A nanobody against a bacterial YlxR family protein

This site on a bacterial YlxR family protein mixes charged and nonpolar chemistry. Lysines and acidic residues lie among alanines, leucines and other aliphatic groups, on helices and an adjoining loop. A binder has to cover the nonpolar surface without depriving nearby charges of water or a partner. All structures and outcomes here are computed predictions, and none comes from an assay.

The target sequence is: MERTCLVTKTKAHPSALLRFTVQNGQLVFDETFKASGRGGYVLKDKVALEKLPKLAGKIAYFLKKKKVEVSLDELEKVKAQALIN

The starting nanobody is: QVQLVESGGGSVQAGGSLRLSCAASGKTSSIYLVGWFRQAPGKEREGVAALFTRSGNTYYADSVKGRFTVSLDNAKNTVYLQMNSLKPEDTALYYCAAETPDSKSRSLPNLFDYWGQGTQVTVSA

Here is the predicted structure of the unmutated complex.
Amino acid sequence: MERTCLVTKTKAHPSALLRFTVQNGQLVFDETFKASGRGGYVLKDKVALEKLPKLAGKIAYFLKKKKVEVSLDELEKVKAQALIN
Amino acid sequence: QVQLVESGGGSVQAGGSLRLSCAASGKTSSIYLVGWFRQAPGKEREGVAALFTRSGNTYYADSVKGRFTVSLDNAKNTVYLQMNSLKPEDTALYYCAAETPDSKSRSLPNLFDYWGQGTQVTVSA
């Protein structure tokens, strides 16, 4: 089943996507696709990932949250996880 | 353009230490991410460690955590991989790779357009 990337609007198989949720106002990547709550998807693509901080308001609206922060540390972690196992 | 050259490989007995160097030249100020990778014969190349140059944050594979440390010397444009408590299963050809803003590789996990030629590490029992 395909999902839509929130950044690019591209539809892709879940294997080409990263799922994220919002926890305590912070965007958190959900590696196992099992975290509860409303979530979004972004392509496994560095350009799409790097746009997420500028889209914090859109993410908040889409996930029905009052506010969302996208930390650079969280973006680094997801890139590192992909490179290192 | 960036060029990367690894050095510091060699043969050691299990329990020994080696320090690998990844010397960068060219437009080195554009490097944002350096990765260390290794490939043993007959196996796929695997990521071992990563360093984000702006934040200084480092990341390691579970198999090397506590034993390997990556660091950066900005004055020499060189990234180091300190390898302690080496095991025979660490035997591999070790590569460094760099990401820049103009890299064409962008799909995770394929982020790197610049690679060194590798340096051999051999750990005997």
């Amino acid at each position: 089943m395909e999902r839509t990337c929130l950044v690019t609007k591209t539809k892709a198989h879940p294997s080409a996507l990263l799922r994220f949720t919002v926890q305590n106002g912070q965007l958190v990547f959900d590696e196992t696709f099992k975290a509860s709550g409303r979530g979004g998807y972004v392509l496994k693509d560095k350009v799409a990932l790097e746009k997420l901080p500028k889209l914090a308001g859109k993410i908040a609206y889409f996930l029905k949250k009052k506010k969302v922060e996208v930390s650079l540390d969280e973006l680094e972690k997801v890139k590192a996880q992909a490179l290192i196992n | 353009q960036v060029q990367l050259v690894e050095s510091g490989g060699g043969s050691v007995q299990a329990g020994g230490s080696l320090r690998l160097s990844c010397a960068a030249s060219g437009k080195t100020s554009s490097i944002y991410l350096v990765g260390w990778f290794r490939q043993a014969p007959g196996k796929e190349r695997e990521g071992v460690a990563a360093l984000f140059t702006r934040s200084g944050n480092t990341y390691y594979a579970d198999s090397v955590k506590g034993r390997f440390t990556v660091s950066l010397d900005n004055a020499k444009n060189t990234v180091y991989l300190q390898m302690n408590s080496l095991k025979p299963e660490d035997t591999a050809l070790y590569y460094c790779a760099a990401e820049t803003p103009d890299s064409k590789s962008r799909s995770l996990p394929n982020l790197f357009d610049y690679w060194g030629q590798g340096t051999q590490v051999t750990v005997s029992a």

Numbering is sequential along each chain and follows no antibody scheme. At the outset, the nanobody's CDR2 meets the target helix around Glu76, while CDR3 stretches from the target's Lys44, Asp45 and Lys46 to Ala82 and Leu83. Every mutation is in the nanobody, and each mutant is built from and compared with the incumbent, the best design so far.

The first mutant combines L33I in CDR1 with L108E in CDR3, and the predicted effect is strongly negative. Ile33 gains contact with the target's Leu83. However, Leu108 lay against the target's Leu18, Lys44 and Ala82 and made a backbone hydrogen bond to Lys44, whereas Glu108 finds no lasting partner. The nanobody's Arg106 also loses its backbone bond to the target's Lys46. A carboxylate is costly to bury and may dislodge the loop, though this pair alone cannot assign blame.

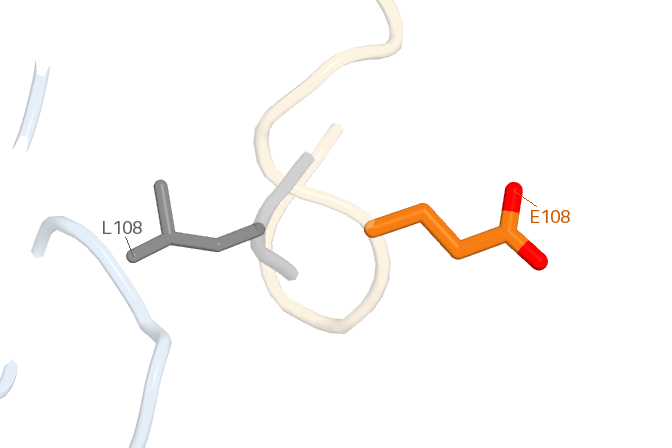
L108E, with the old binder overlaid on the new pose and no target residue near enough to draw; in close-ups, old side chains are gray, new ones orange and target residues blue. Each close-up shows one of several predicted models, with close polar atoms joined by dashes; the text goes by what most predictions agree on, which may be fewer bonds.

F52H, in CDR2, has a strongly negative predicted effect. Phe52 rests against the target's Glu76 and Lys79, whose methylene groups offer a nonpolar surface beneath the charged tips. Histidine is smaller and more polar and may cover it poorly, but the mutant's pose is too uncertain to show which contacts change.

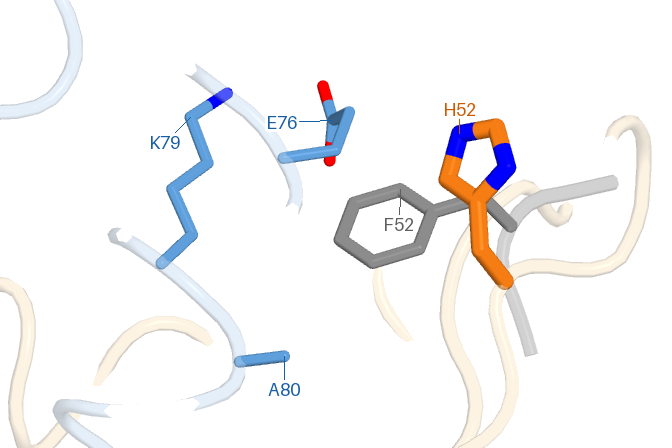
F52H beside the target's Glu76, Lys79 and Ala80.

For F52L with F112L, the predicted effect is negative. Leu112, in CDR3, still meets the target's Leu83, while Leu52 keeps Glu76 and exchanges Lys79 for Lys77 and Ala80. The nanobody's Tyr32 and Leu33 pick up Lys79, but its Ser55 and Asn57 lose their hydrogen bonds to the target helix. Keeping both positions nonpolar is apparently not enough.

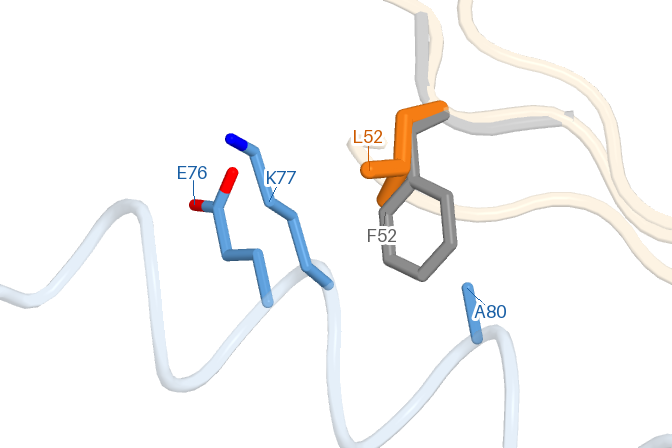
F52L with the target's Glu76, Lys77 and Ala80, the old binder overlaid on the new pose.

Y59P and F112S together give a large negative effect in the prediction. Tyr59, in CDR2, spanned the target's Glu76, Lys77 and Ala80; proline reaches only Ala80 and Ile84. Ser112 lets go of Leu83, and the nanobody's Asn57 loses its hydrogen bonds. Either missing ring could be responsible, as could proline's constraint on the backbone.

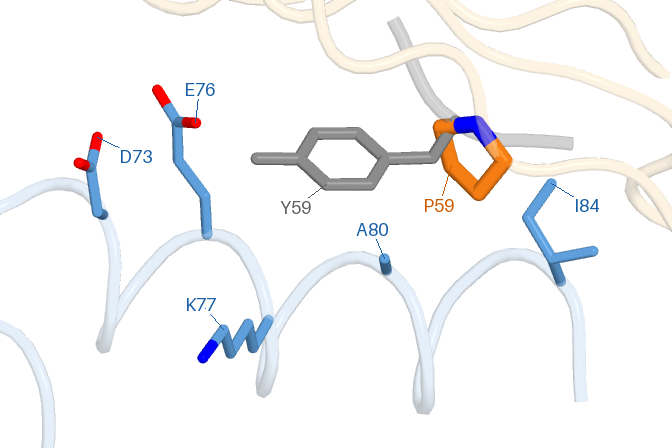
Y59P near the target's Asp73, Glu76, Lys77, Ala80 and Ile84.

With L108Q alone, the predicted effect is strongly negative. Like glutamate, glutamine holds none of the leucine's contacts, and the backbone bonds to the target's Lys44 and Lys46 both disappear. Since a neutral amide does this too, charge cannot be the whole explanation. A fitted nonpolar side chain seems to hold this stretch of backbone against the target.

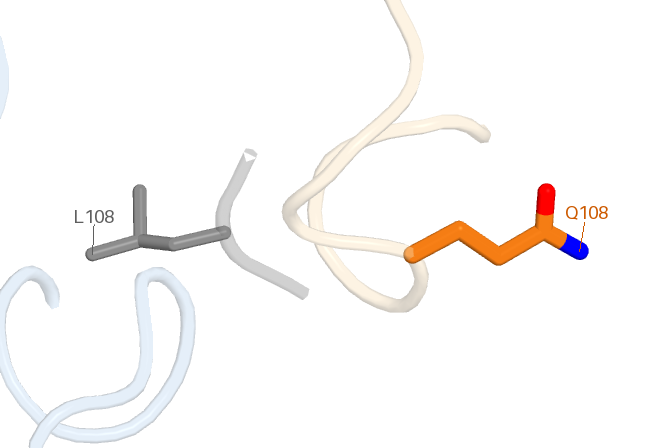
L108Q, with the old binder overlaid on the new pose and no target residue within drawing range.

The CDR3 mutation S103H is predicted to have a negative effect. Serine only grazed the target's Lys46, whereas histidine lies against Lys46 and Val47 and hydrogen-bonds to Glu50. The nanobody's Asp113 also gains a salt bridge to Lys46. Meanwhile its Tyr59, Arg106 and Pro109 lose packing against Glu76, Lys46 and Ala82, respectively, so the new contacts may come at the expense of established ones.

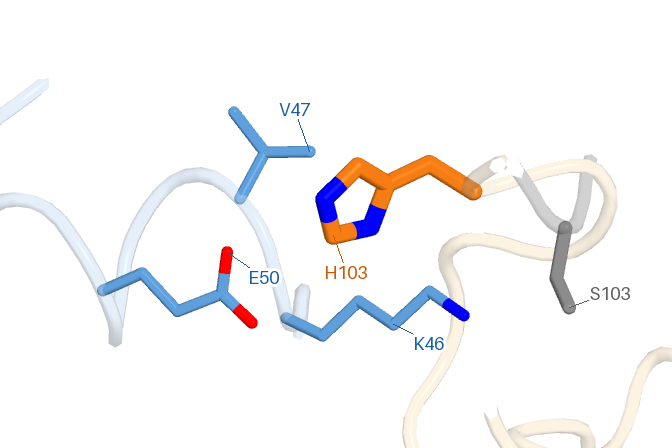
S103H with the target's Lys46, Val47 and Glu50.

F112N has a negative predicted effect. The phenyl ring covered the target's Leu83, which the short, polar asparagine hardly reaches. The nanobody's Leu33 and Phe37 now contact that leucine, but its Glu99 loses a salt bridge to the target's Lys79. These neighbours seem unable to make up for the ring.

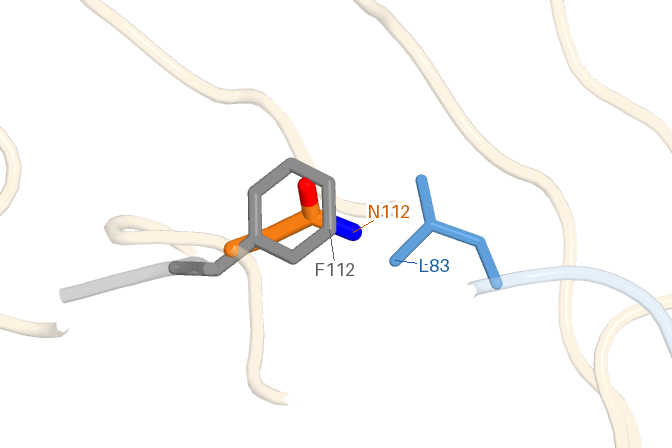
F112N next to the target's Leu83.

When L33I is made alone, the predicted effect is positive, and this mutant becomes the incumbent. Leucine only skimmed the target's Leu83; isoleucine, branching closer to the backbone, settles against it. The nanobody's Phe52 also gains the target's Ala80. Better nonpolar fit appears to outweigh the loss of Asn57's hydrogen bond to the target's Asp73 and Glu99's bridge to Lys79. The result also points to L108E as the liability in the first mutant.

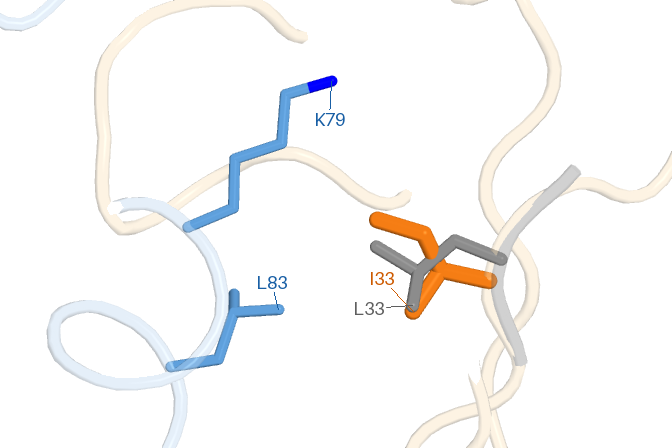
L33I with the target's Lys79 and Leu83.

Pairing S103K with S105F in CDR3 gives a negative predicted effect. Both serines were at the margin of the target's Lys46. Lys103 merely brushes Val47, while Phe105 spreads over Thr8, Asp45, Val47 and Ala48. The nanobody's Asp102 gains a salt bridge to Lys46, but its Arg106 gives up both the bridge to Asp45 and its packing against Val47. The added ring may be competing with the arginine.

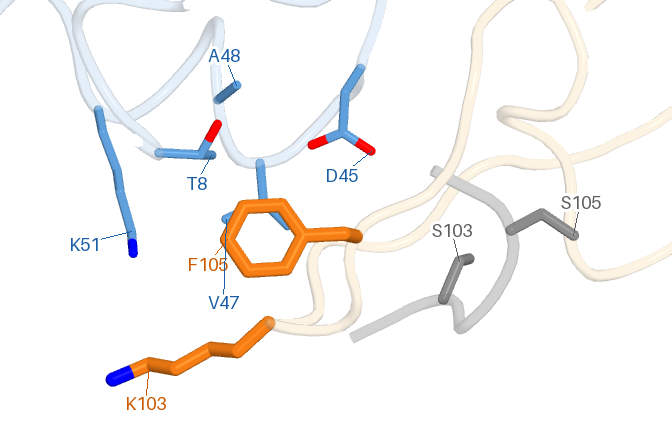
S105F and S103K with the target's Thr8, Asp45, Val47, Ala48 and Lys51, the old binder overlaid on the new pose.

For A50W in CDR2, the predicted effect is negative. Alanine was just within reach of the target's Ile84, and tryptophan contacts both Leu83 and Ile84, while the nanobody's Leu111 loses the target's Lys79. Crowding by the indole is plausible, but the contacts do not clearly explain the result.

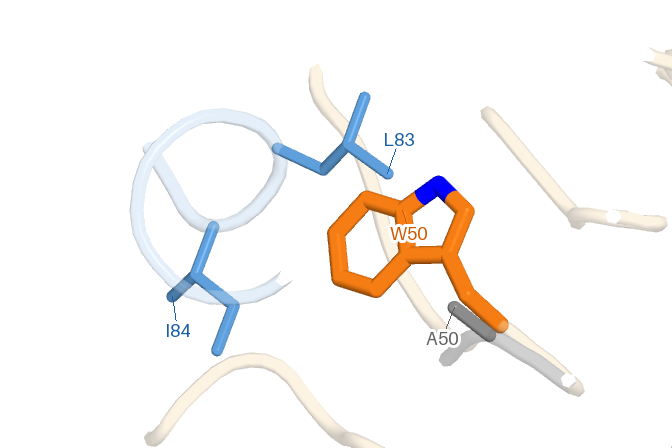
A50W beside the target's Leu83 and Ile84.

The mutant carrying S55Y in CDR2 and T100Y in CDR3 shows a strongly negative predicted effect. Ser55 hydrogen-bonded to the target's Glu76, and Thr100 made a backbone hydrogen bond to Lys46. The tyrosines keep neither, making only glancing contact with Leu72 and Lys46. The nanobody's Ile33, Pro109 and Leu111 also lose contacts with the target helix, suggesting that the added bulk unseats more than its immediate surroundings.

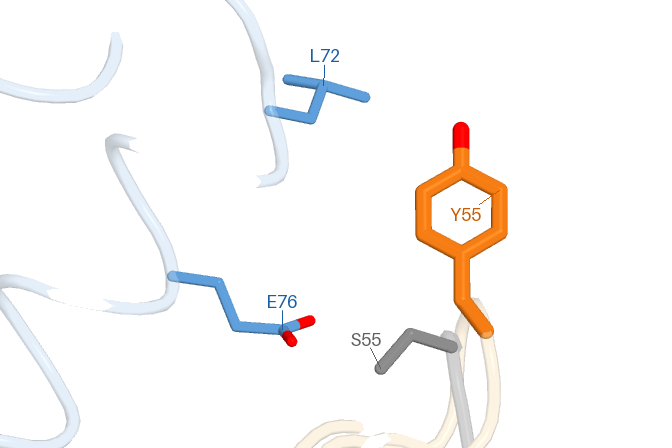
S55Y near the target's Leu72 and Glu76.

I33V with S105K is negative in its predicted effect. Valine, a carbon shorter than isoleucine, scarcely reaches the target's Lys79 and Leu83, and Lys105 stays as peripheral to Lys46 as serine was. The nanobody's Glu99 regains its bridge to Lys79. Looser packing is a likely cost, though an extra positive charge near Lys46 could contribute.

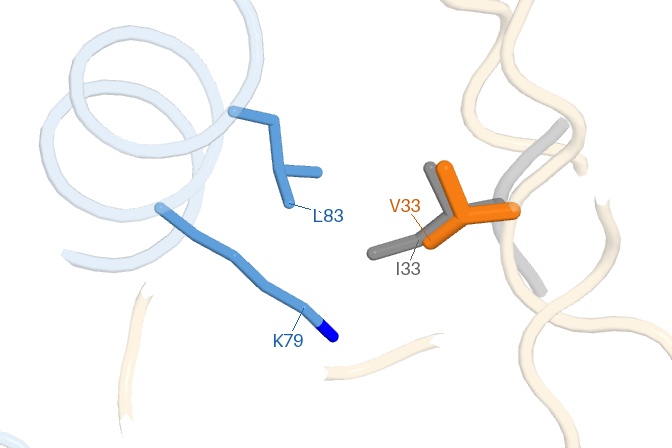
I33V with the target's Lys79 and Leu83.

S107Y and L111I, both in CDR3, have a positive predicted effect and join L33I in the new incumbent. Ser107 was at the edge of the target's Lys44, whereas tyrosine lies against Asp45. Ile111 keeps Lys46 and Leu83 but releases Lys79. The nanobody's Leu108 and Pro109 now reach Leu83, the proline leaving Ala82, and its Glu99 gains packing against Lys46. Closer enclosure of Leu83 may explain the gain, but neither mutation can be credited separately.

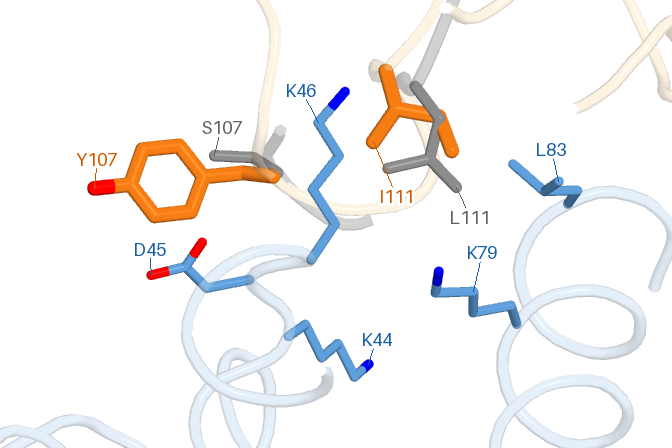
L111I and S107Y with the target's Lys44, Asp45, Lys46, Lys79 and Leu83.

Combining N57I with L108P produces a strongly negative predicted effect. Asn57 hydrogen-bonded to the target's Glu76, which an isoleucine side chain cannot do. Leu108 made a backbone bond to Lys44, and proline has no amide hydrogen to donate. No reliable pose emerges, so these explanations rest on chemistry alone.

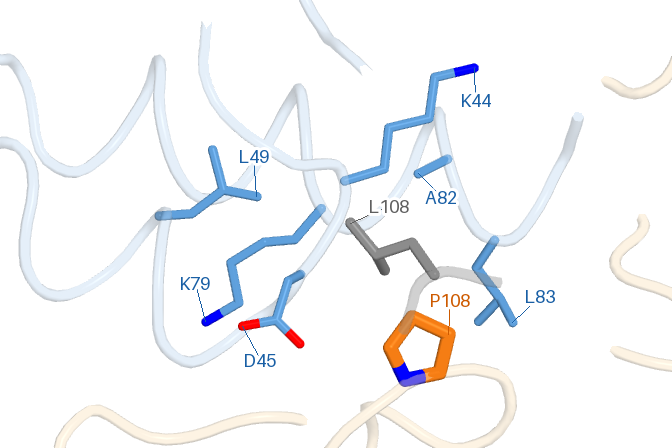
L108P among the target's Lys44, Asp45, Leu49, Lys79, Ala82 and Leu83.

For S30N with I33R, both in CDR1, the predicted effect is strongly negative. Ser30 had no persistent contact with the target, while Ile33 rested against Leu83. The mutant cannot be placed with confidence, but a long, charged arginine is plausibly a poor match for that leucine, with the target's Lys79 nearby.

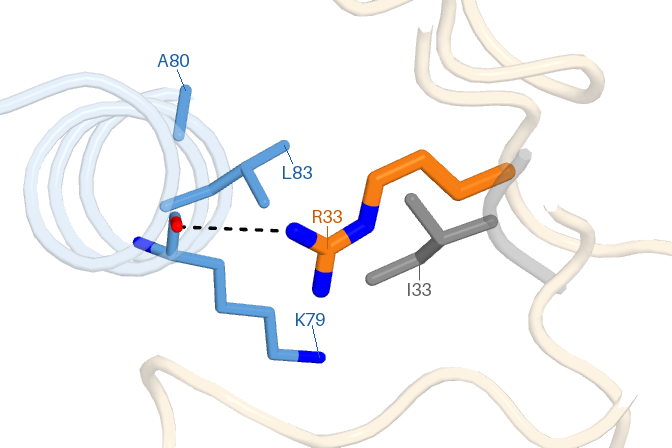
I33R near the target's Lys79, Ala80 and Leu83.

F52Q and Y107R together have a large negative predicted effect. Gln52 hydrogen-bonds to the target's Asp73 and Glu76 but abandons Lys79 and Ala80, and Arg107 only brushes Asp45 and nearby residues. The pose shifts, the nanobody's Ser55 and Asn57 lose Glu76, and its Ile33 leaves Leu83. As with histidine and leucine at position 52, the result fits a need for phenylalanine's broad nonpolar face, although the arginine may share responsibility.

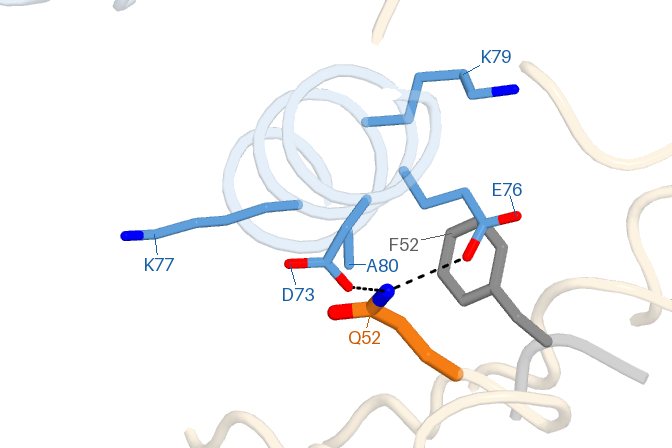
F52Q with the target's Asp73, Glu76, Lys77, Lys79 and Ala80.

The predicted effect of L108I is negative. Isoleucine preserves the backbone bond to the target's Lys44 and the packing against Lys44 and Ala82, but misses Leu83. The nanobody's Glu99 also loses packing against Lys46. The isomer swap that helps at position 33 hurts here, which suggests that shape matters as well as hydrophobicity.

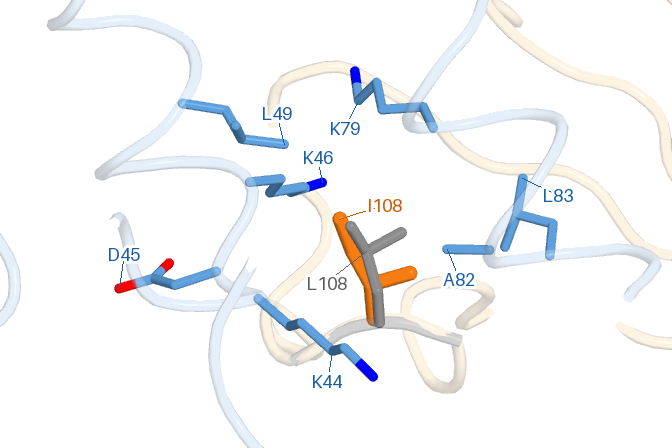
L108I among the target's Lys44, Asp45, Lys46, Leu49, Lys79, Ala82 and Leu83.

Made alone, L108P has a strongly negative predicted effect. Proline touches the target's Asp45 but loses the backbone bond to Lys44 and all of leucine's packing. The nanobody's Pro109 leaves Leu83, and its Glu99 comes near the like charge of the target's Glu50. This mutation is therefore enough for a large penalty, leaving the cost of N57I unknown.

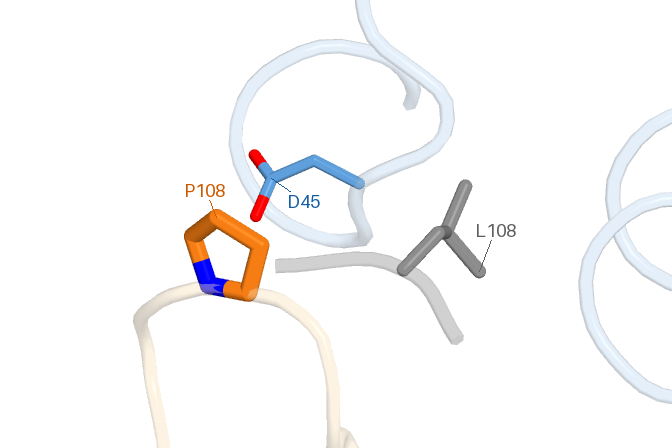
L108P beside the target's Asp45, the old binder overlaid on the new pose.

The best design overall carries L33I, S107Y and L111I. It is predicted to improve on the starting nanobody, and its interface is modelled with confidence.

Its sequence is: QVQLVESGGGSVQAGGSLRLSCAASGKTSSIYIVGWFRQAPGKEREGVAALFTRSGNTYYADSVKGRFTVSLDNAKNTVYLQMNSLKPEDTALYYCAAETPDSKSRYLPNIFDYWGQGTQVTVSA

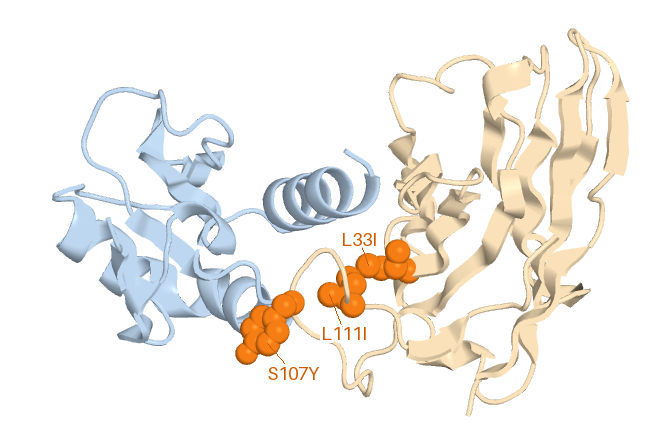
The final complex, with the target pale blue, the nanobody pale orange and side chains that differ from the start shown as orange spheres.

The predictions favor a binder that surrounds the target's Leu83 with fitted nonpolar side chains, here Ile33, Leu108, Pro109, Ile111 and Phe112. Leucine is the preferred residue at 108, where it combines packing with a backbone bond to the target's Lys44. Along the helix, they favor aromatic rings at binder positions 52 and 59, with the small, polar Ser55 and Asn57 hydrogen-bonding to the target's Glu76. Near the target's loop, the favored arrangement pairs the binder's Arg106 with Asp45 and its Glu99 with Lys46, keeps backbone bonds from 100 and 106 to Lys46, and lays Tyr107 against Asp45. Support for positions 55, 57, 59, 100, 107 and 111 comes from paired mutations, while the roles of 99, 106 and 109 are inferred from contacts alone.

The predictions disfavor polar residues or proline at 108, polar replacements for Phe52 or Phe112, and extra bulk at 50 or 103. At this site, new contacts tend not to pay when they displace the existing packing and hydrogen bonds.